Biochemist: The target is a PLAT domain-containing protein from Marchantiales: MMSPRTRRSAMWSAILLGLASLLLSSSSSSSASALAAGDVSTRLPDAASLKPDLNLPLCAYTVTTVTGKKIGAGTSSVISLRMENKGGESVFFSELDNGKRHFERGHTDKFDMMGTCVSDLCKMTLYTDDSWDFGDWFVDTVAVSVVTSRGSEKRTWDVHSWLPRDDEAAELFLTVDDCPK

The starting design is a 94-residue minibinder: MDKPYVTRVETEDGYLILYFSGSLSQIRPGDSILVPSKEDRLYRVDIDRVSDESADVEIQDISDRRRGPEPPREVEAEILGATDIIVAIRIRIE

Predicted structure:
């Protein structure tokens, strides 16, 4: 009697190659046409969506916010930030938090965080959870600095607006799109 | 900052994939996580419990400020993979 261990622990490289050979050509005797016949749930269980890219490179960001001097400008809400380039690549920070009191009226705050590496940022979106009595935030500016292997990139967005945007739509987000046309 | 945060969100038809900065052991029940999606939806996600293969989460659509948030739903989210610095979690949103 034996405990068959044919799949040695050192076979990780072989699995890598087997999964990489997905269909890429439409011409084929292999029943690619049968595959295209619609129900592929059993034939394509290991689609790319099942294997996320865990080799996501991270870059160092400094985000700088200026809260305006208007009465009530500060917020205790959770604030999220998304920044994008023209090509649609984006970096997200689900909470801007530096371990100090932040978003106080008239104050500048800095947030040093690691995030997805994106060059040529030109558009930003702020989100609020509007979670408390002091949800309204008046933002003067948002600036970003990112350090990549190619150097430092910087961008500033002039916001000068309330978040949430308290109109009929009651939006919990605010976008400044300074991307070139 | 010692707590993990989401640094990338992917929206697929019917689900979200959240990429956390950090390791799986750092993802613990805690503060709410805001997650935007492609359809101008904003979700609040709360982690209730985490194992090696799954996480129990509550997800709540909070997009409509005037009507208030929809009731939260409990979902068993799938952990798609983890390294020392990135964890990917998939949450079905309907």
């Amino acid at each position: 009697m034996m405990s068959p261990r044919t799949r040695r622990s050192a076979m990780w490289s072989a699995i890598l190659l087997g999964l990489a050979s997905l269909l890429l050509s439409s011409s084929s005797s292999s029943s690619a046409s049968a595959l295209a016949a619609g129900d592929v749930s059993t034939r394509l269980p290991d689609a790319a969506s099942l294997k996320p890219d865990l080799n996501l490179p991270l870059c160092a960001y400094t985000v700088t916010t200026v809260t305006g001097k208007k009465i009530g400008a500060g917020t205790s809400s959770v604030i999220s930030l998304r920044m994008e380039n023209k090509g649609g690549e984006s970096v997200f920070f689900s909470e801007l938090d530096n371990g100090k009191r932040h978003f106080e009226r008239g104050h500048t705050d800095k947030f040093d965080m690691m995030g997805t590496c994106v060059s040529d940022l030109c558009k930003m979106t702020l989100y609020t959870d509007d979670s408390w009595d002091f949800g309204d935030w008046f933002v003067d500016t948002v600036a970003v600095s990112v350090v990549t292997s190619r150097g430092s990139e910087k961008r500033t967005w002039d916001v000068h607006s309330w978040l949430p945007r308290d109109d009929e739509a009651a939006e919990l987000f605010l976008t400044v799109d300074d991307c070139p046309k | 900052m010692d707590k993990p945060y989401v640094t990338r969100v992917e929206t697929e038809d019917g689900y979200l994939i959240l990429y956390f900065s950090g390791s799986l052991s750092q993802i613990r029940p805690g503060d709410s996580i805001l997650v935007p999606s492609k359809e101008d939806r904003l979700y609040r996600v709360d982690i209730d419990r985490v194992s090696d293969e799954s996480a129990d989460v509550e997800i709540q659509d909070i997009s409509d400020r005037r009507r208030g948030p929809e009731p939260p739903r409990e979902v068993e989210a799938e952990i798609l993979g983890a390294t020392d610095i990135i964890v990917a979690i998939r949450i079905r949103i309907e």

How does it sit?

Structural biologist: Every structure and outcome here is a computed prediction, with nothing measured experimentally. Binder V6 and T7 pair backbone to backbone with target S94 and F92. Binder L34, P36 and L42 gather around target Y127, while binder Y19, L80, I86 and A88 cover the target's stretch from P52 to L58. This is our template until a better design replaces it.

Biochemist: With K3→L and L80→I, does the binder attach better?

Structural biologist: No, it is predicted to attach far less well. Binder I80 still meets target P52, but uncharged L3 loses the salt bridge to target E95, and the pose shifts. Either edit could be responsible.

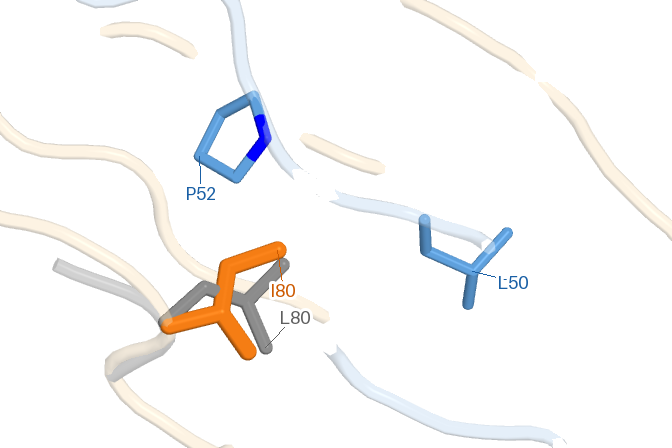
L80→I near target L50 and P52, with the old side chain gray, the new orange and target residues blue. Only one of the repeated predictions is pictured each time, with dashes for its possible hydrogen bonds; a bond that most other predictions lack is treated as absent in the text.

Biochemist: Is P36→L favourable or unfavourable?

Structural biologist: Unfavourable for predicted binding. Leucine keeps proline's contacts with target F92 and Y127 but loses R82. Its bulk may displace the binder, whose L34 leaves target Y127 and T128. New salt bridges elsewhere do not compensate.

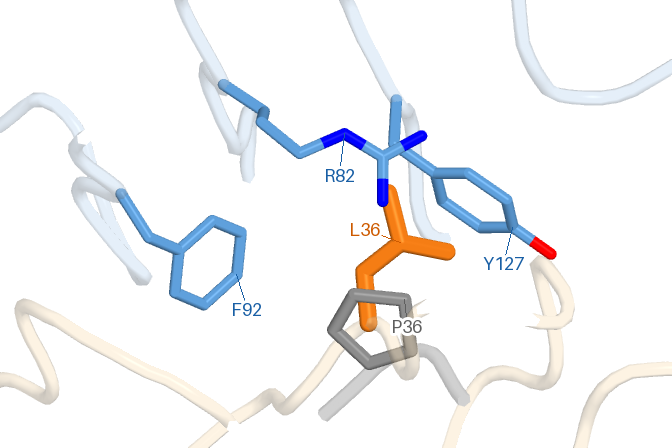
P36→L beside target R82, F92 and Y127.

Biochemist: Does L80→V reduce the binder's hold?

Structural biologist: No, the predicted hold is about the same. Despite a shifted pose, valine rests against target P52 as leucine does, so a smaller aliphatic side chain seems sufficient.

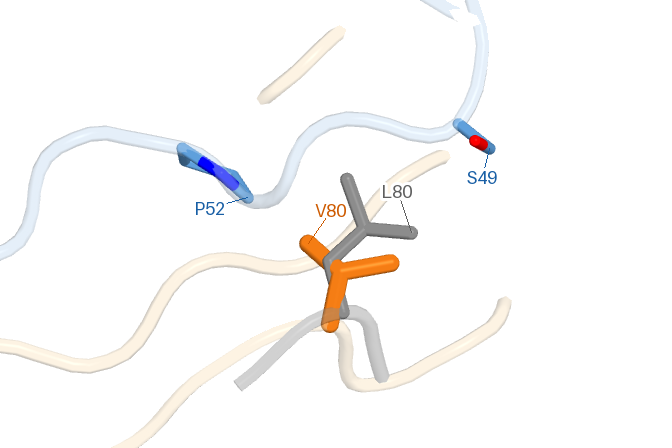
L80→V near target S49 and P52.

Biochemist: Would Y5→R with L34→I tighten or loosen the grip?

Structural biologist: Loosen it greatly, the prediction says. Binder position 5 trades packing against target F93 and M113, and a hydrogen bond to M114, for a bond to the target's D97 backbone. Binder I34 keeps target D129 but loses Y127 and T128. Poorer packing at either site could explain it.

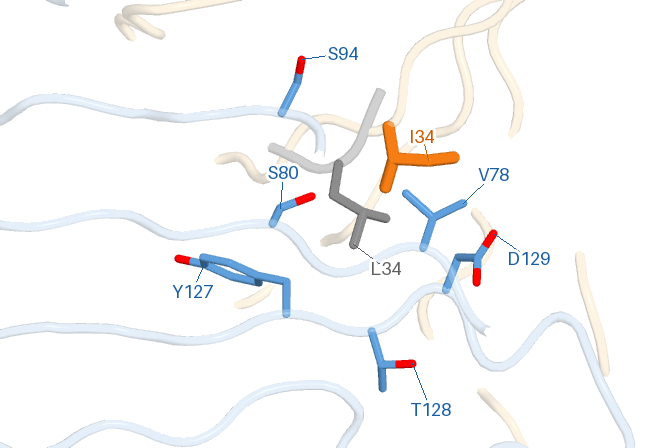
L34→I among target V78, Y127, T128 and D129.

Biochemist: How does R90→M compare with the template?

Structural biologist: It outperforms the template in predicted affinity. Arginine, on the binder's seventh strand, only grazes target S49 and L50, whereas methionine settles against L50, probably because a nonpolar chain suits that leucine. The pose adjusts, bringing binder Y15 onto target L50 and binder K3 into a salt bridge with target D97. This design becomes the template.

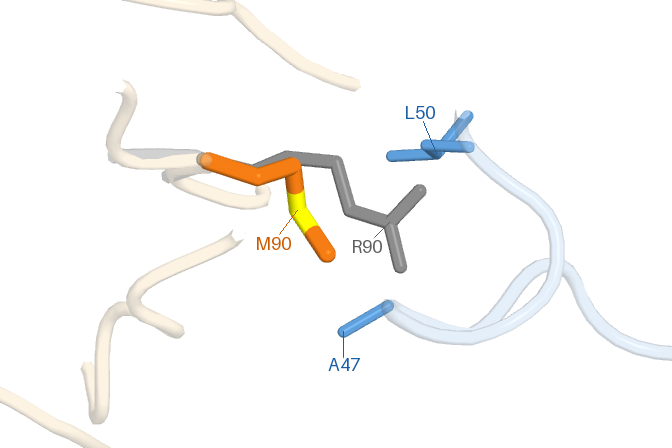
R90→M beside target A47 and L50.

Biochemist: Suppose S37→T is introduced. What happens?

Structural biologist: Predicted binding changes little. Neither residue makes a lasting target contact from the binder's third strand, so the extra methyl group apparently has little to offer. The template keeps serine.

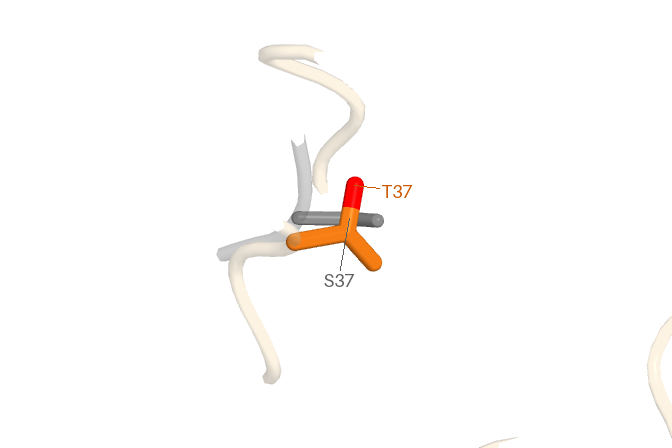
S37→T, with no target residue close enough to draw.

Biochemist: Does the design with I17→Y and L80→W attach better?

Structural biologist: No, its modelled attachment is far poorer. Binder position 17 only brushes target L50 either way. Tryptophan gains target K51 and a hydrogen bond to the L50 backbone but loses A47, and binder Y15 leaves target L50. The larger rings may disturb the fit.

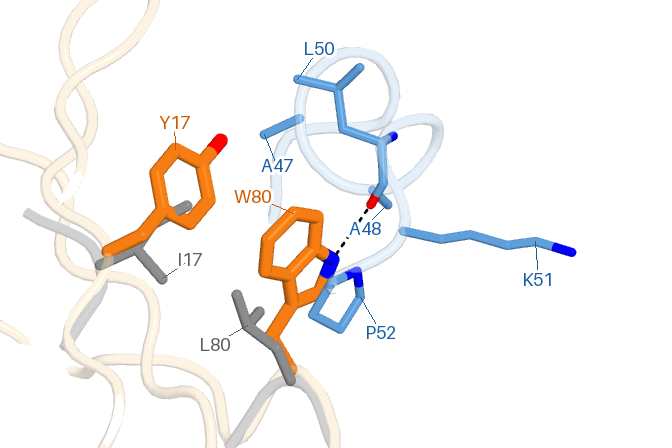
L80→W and I17→Y near target A47, L50, K51 and P52.

Biochemist: Is S32→N with R73→P favourable?

Structural biologist: It is computed to be strongly unfavourable. Binder position 32 still skims target E95, and position 73 has no stable partner before or after. Binder K3 loses its bridge to target D97, but the contacts do not really explain so large a drop.

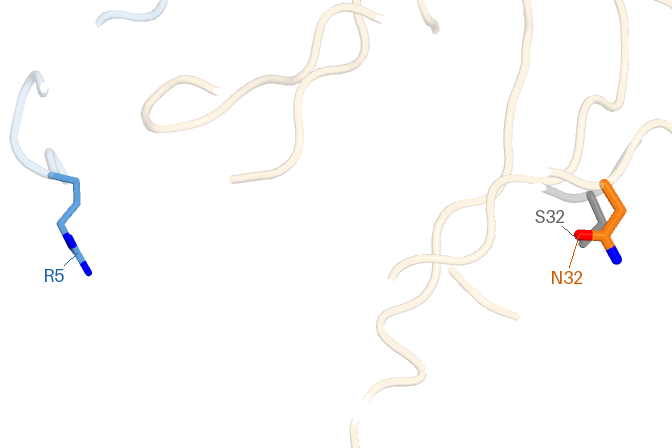
S32→N with target R5.

Biochemist: Do T7→K and L80→F reduce the hold?

Structural biologist: Yes, the predicted hold is greatly reduced. In the template, binder T7 hydrogen-bonds with target F92 and T116, and binder L80 lies against target A47, L50 and P52. Larger residues might disrupt either patch, but this design has no reliable placement from which to read new contacts.

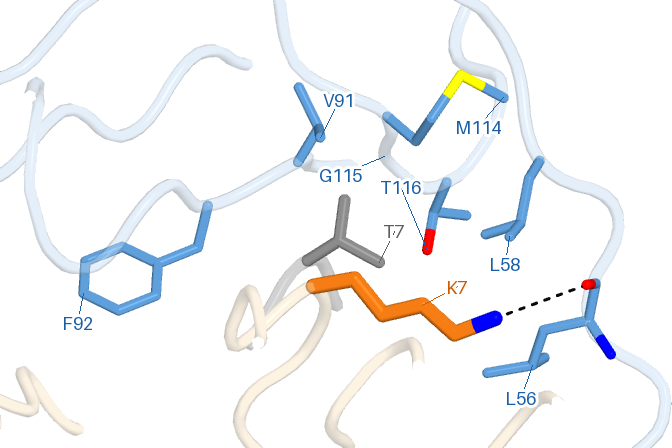
T7→K near target F92, M114 and T116.

Biochemist: Would L42→D with A82→L tighten or loosen the grip?

Structural biologist: The expected grip is far looser, and the pose is uncertain. In the template, binder A82 scarcely reaches target L54, while binder L42 nestles against target Y127 and L172. A carboxylate there could be costly to bury, though the edits are not separated.

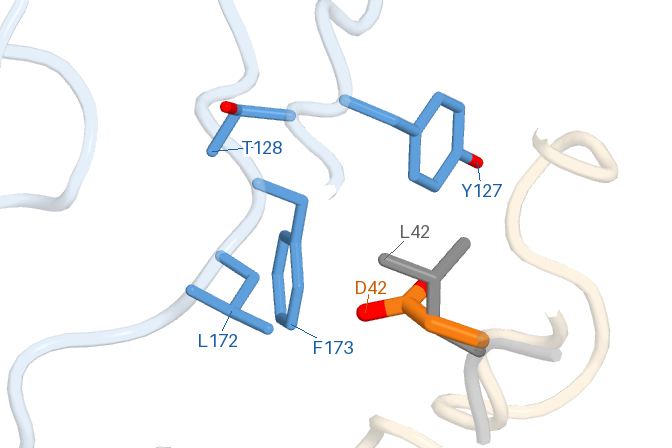
L42→D overlaid on the template's pose, near target Y127, L172 and F173.

Biochemist: How does R44→K compare with the template?

Structural biologist: It matches it closely in predicted affinity. Lysine gives up arginine's salt bridge to target D129, and binder K3 loses its bridge to target D97, suggesting that neither is essential. The template stays.

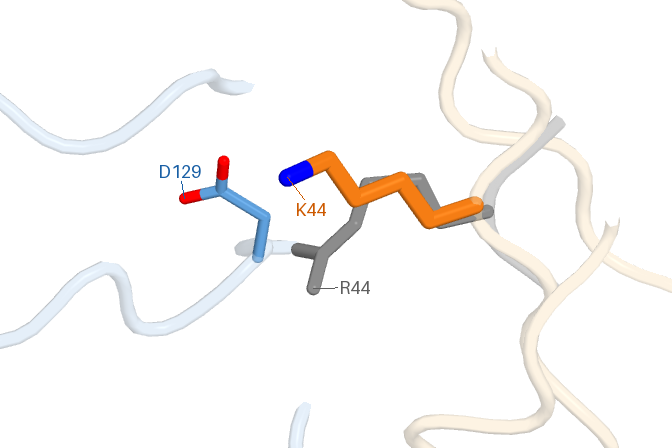
R44→K beside target D129.

Biochemist: Suppose Y15→W and I47→Q go in together?

Structural biologist: Binding is predicted to weaken sharply. Tyrosine's packing against target L50 gives way to a glancing contact with P45, and binder T7 loses a hydrogen bond to target T116 as the pose moves. Binder position 47 has no consistent target contact either way, though an indirect effect is possible.

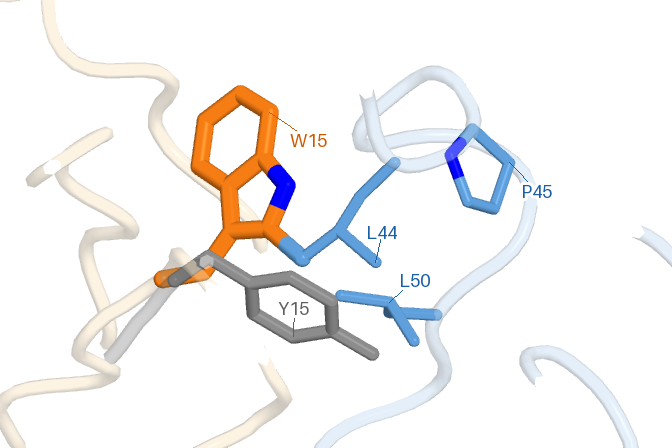
Y15→W near target L44, P45 and L50.

Biochemist: After Y19→R and L80→F, does the binder attach better?

Structural biologist: No, it is predicted to attach far less well. In the template, binder Y19 lies on target P52, D53 and L56 and hydrogen-bonds to the D53 backbone, while binder L80 covers target A47, L50 and P52. A charge or a bulkier ring may suit this mostly nonpolar stretch poorly, but the new pose is too uncertain to show which.

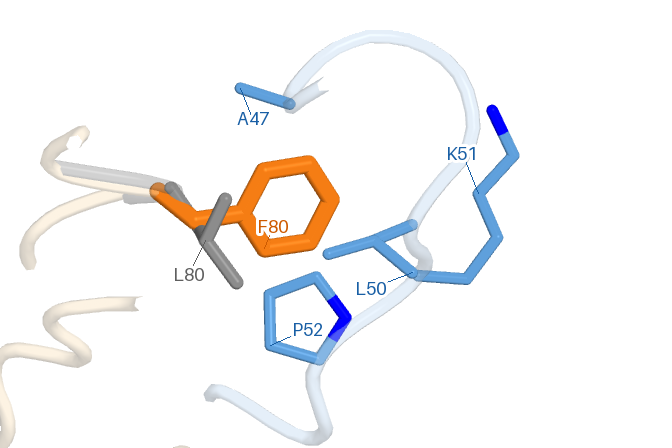
L80→F overlaid on the template's pose, near target A47, L50, K51 and P52.

Biochemist: Is I33→V favourable or unfavourable?

Structural biologist: Neither; it looks neutral for predicted binding. Valine sits against target S94, which isoleucine hardly reaches, but nonpolar contact with a small polar residue probably adds little. The edit is not kept.

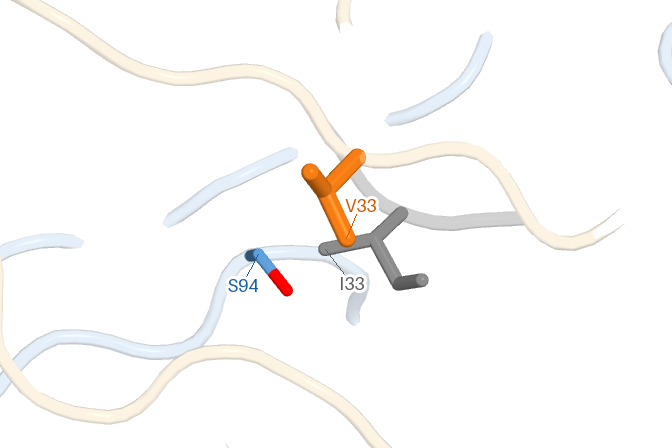
I33→V beside target S94.

Biochemist: Do S21→V and I33→Y reduce the hold?

Structural biologist: No, the predicted hold becomes firmer. Serine, on the binder's second strand, only grazes target L58 and M114, while valine packs against L58. Binder position 33 remains at the fringe of target S94. The hydrophobic match is a plausible cause, but neither edit is tested alone. Both enter the template.

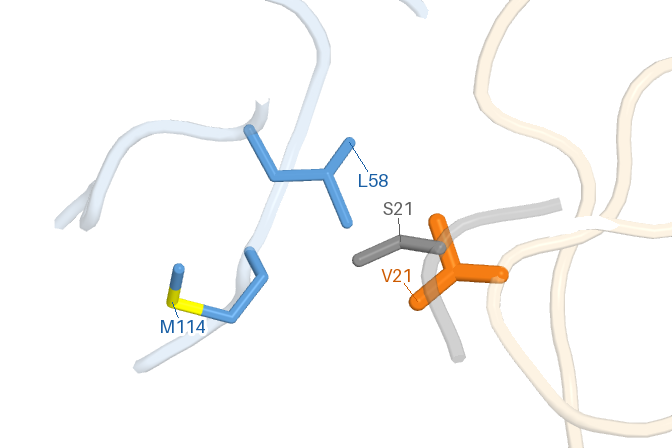
S21→V beside target L58 and M114.

Biochemist: Would E74→R tighten or loosen the grip?

Structural biologist: Neither; the computed grip is essentially unaffected. Glutamate lies against target W12, while arginine finds no regular partner in the shifted pose, so that contact seems dispensable. The template keeps glutamate.

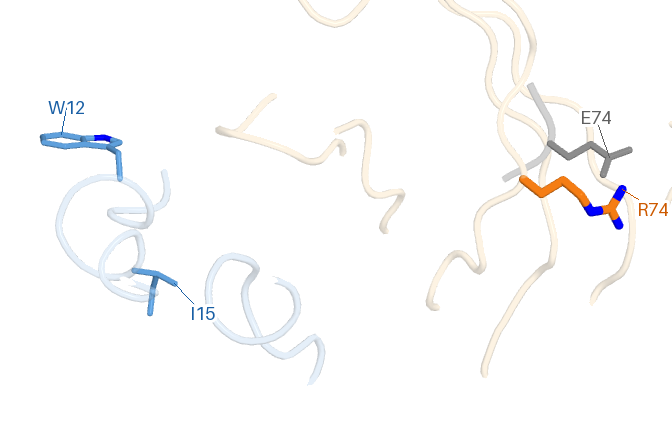
E74→R near target W12 and I15.

Biochemist: How does Y5→N with P36→A compare with the template?

Structural biologist: It outperforms it in predicted affinity, and both edits are kept. Asparagine loses tyrosine's packing against target M113 and M114, but retains the F93 contact and M114 hydrogen bond and adds bonds to F92 and S94. Alanine still meets target F92 and Y127, and unlike proline it has a backbone NH to donate. The binder backbone at positions 36 and 37 now bonds to target R82, and at position 34 to target S80, although binder V6 and T7 each lose a hydrogen bond. Smaller residues may let the strands fit better, but the credit cannot be divided.

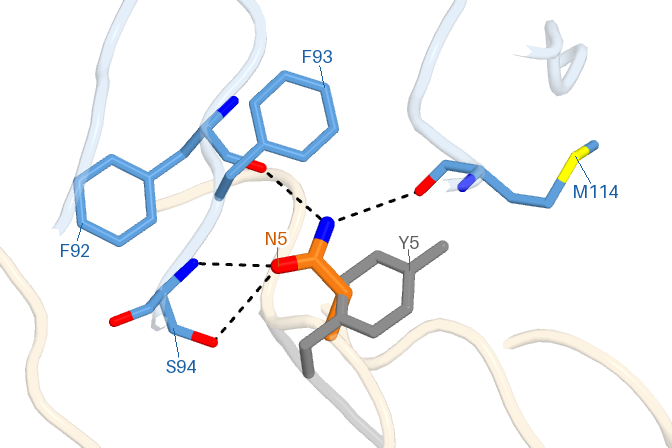
Y5→N among target F92, F93, S94 and M114.

Biochemist: Which design is best overall?

Structural biologist: The one carrying Y5→N, S21→V, I33→Y, P36→A and R90→M. It is predicted to bind far better than the start, with a confidently modelled interface: MDKPNVTRVETEDGYLILYFVGSLSQIRPGDSYLVASKEDRLYRVDIDRVSDESADVEIQDISDRRRGPEPPREVEAEILGATDIIVAIMIRIE

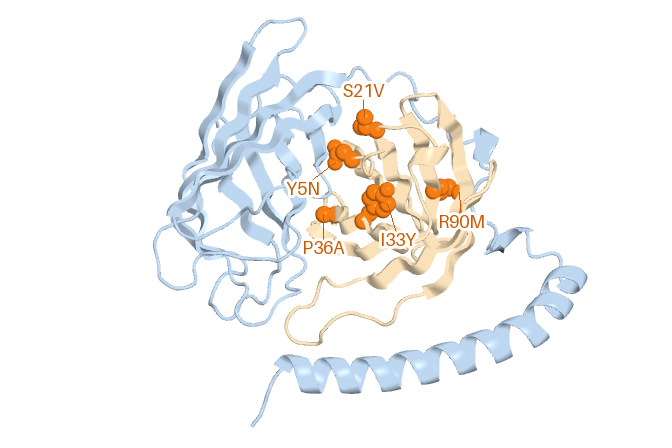
The final complex, with the target pale blue, the binder pale orange and side chains that differ from the start as orange spheres.

Biochemist: What does this target want from a binder?

Structural biologist: The predictions favour moderately sized nonpolar side chains along the target's L50 to L58 stretch: binder V21, L80, I86 and M90, alongside Y19. At the target's F92 strand, they favour compact hydrogen-bonding residues, binder N5 and T7. Around target Y127, they favour hydrophobic binder L42 and a small residue at binder position 36 with its backbone free to bond.

They disfavour leucine at binder position 36. Aromatics at binder position 80 and charges at 5, 7, 19 or 42 also look risky, though that evidence comes entirely from paired edits. Extra salt bridges alone are no assurance of better predicted binding.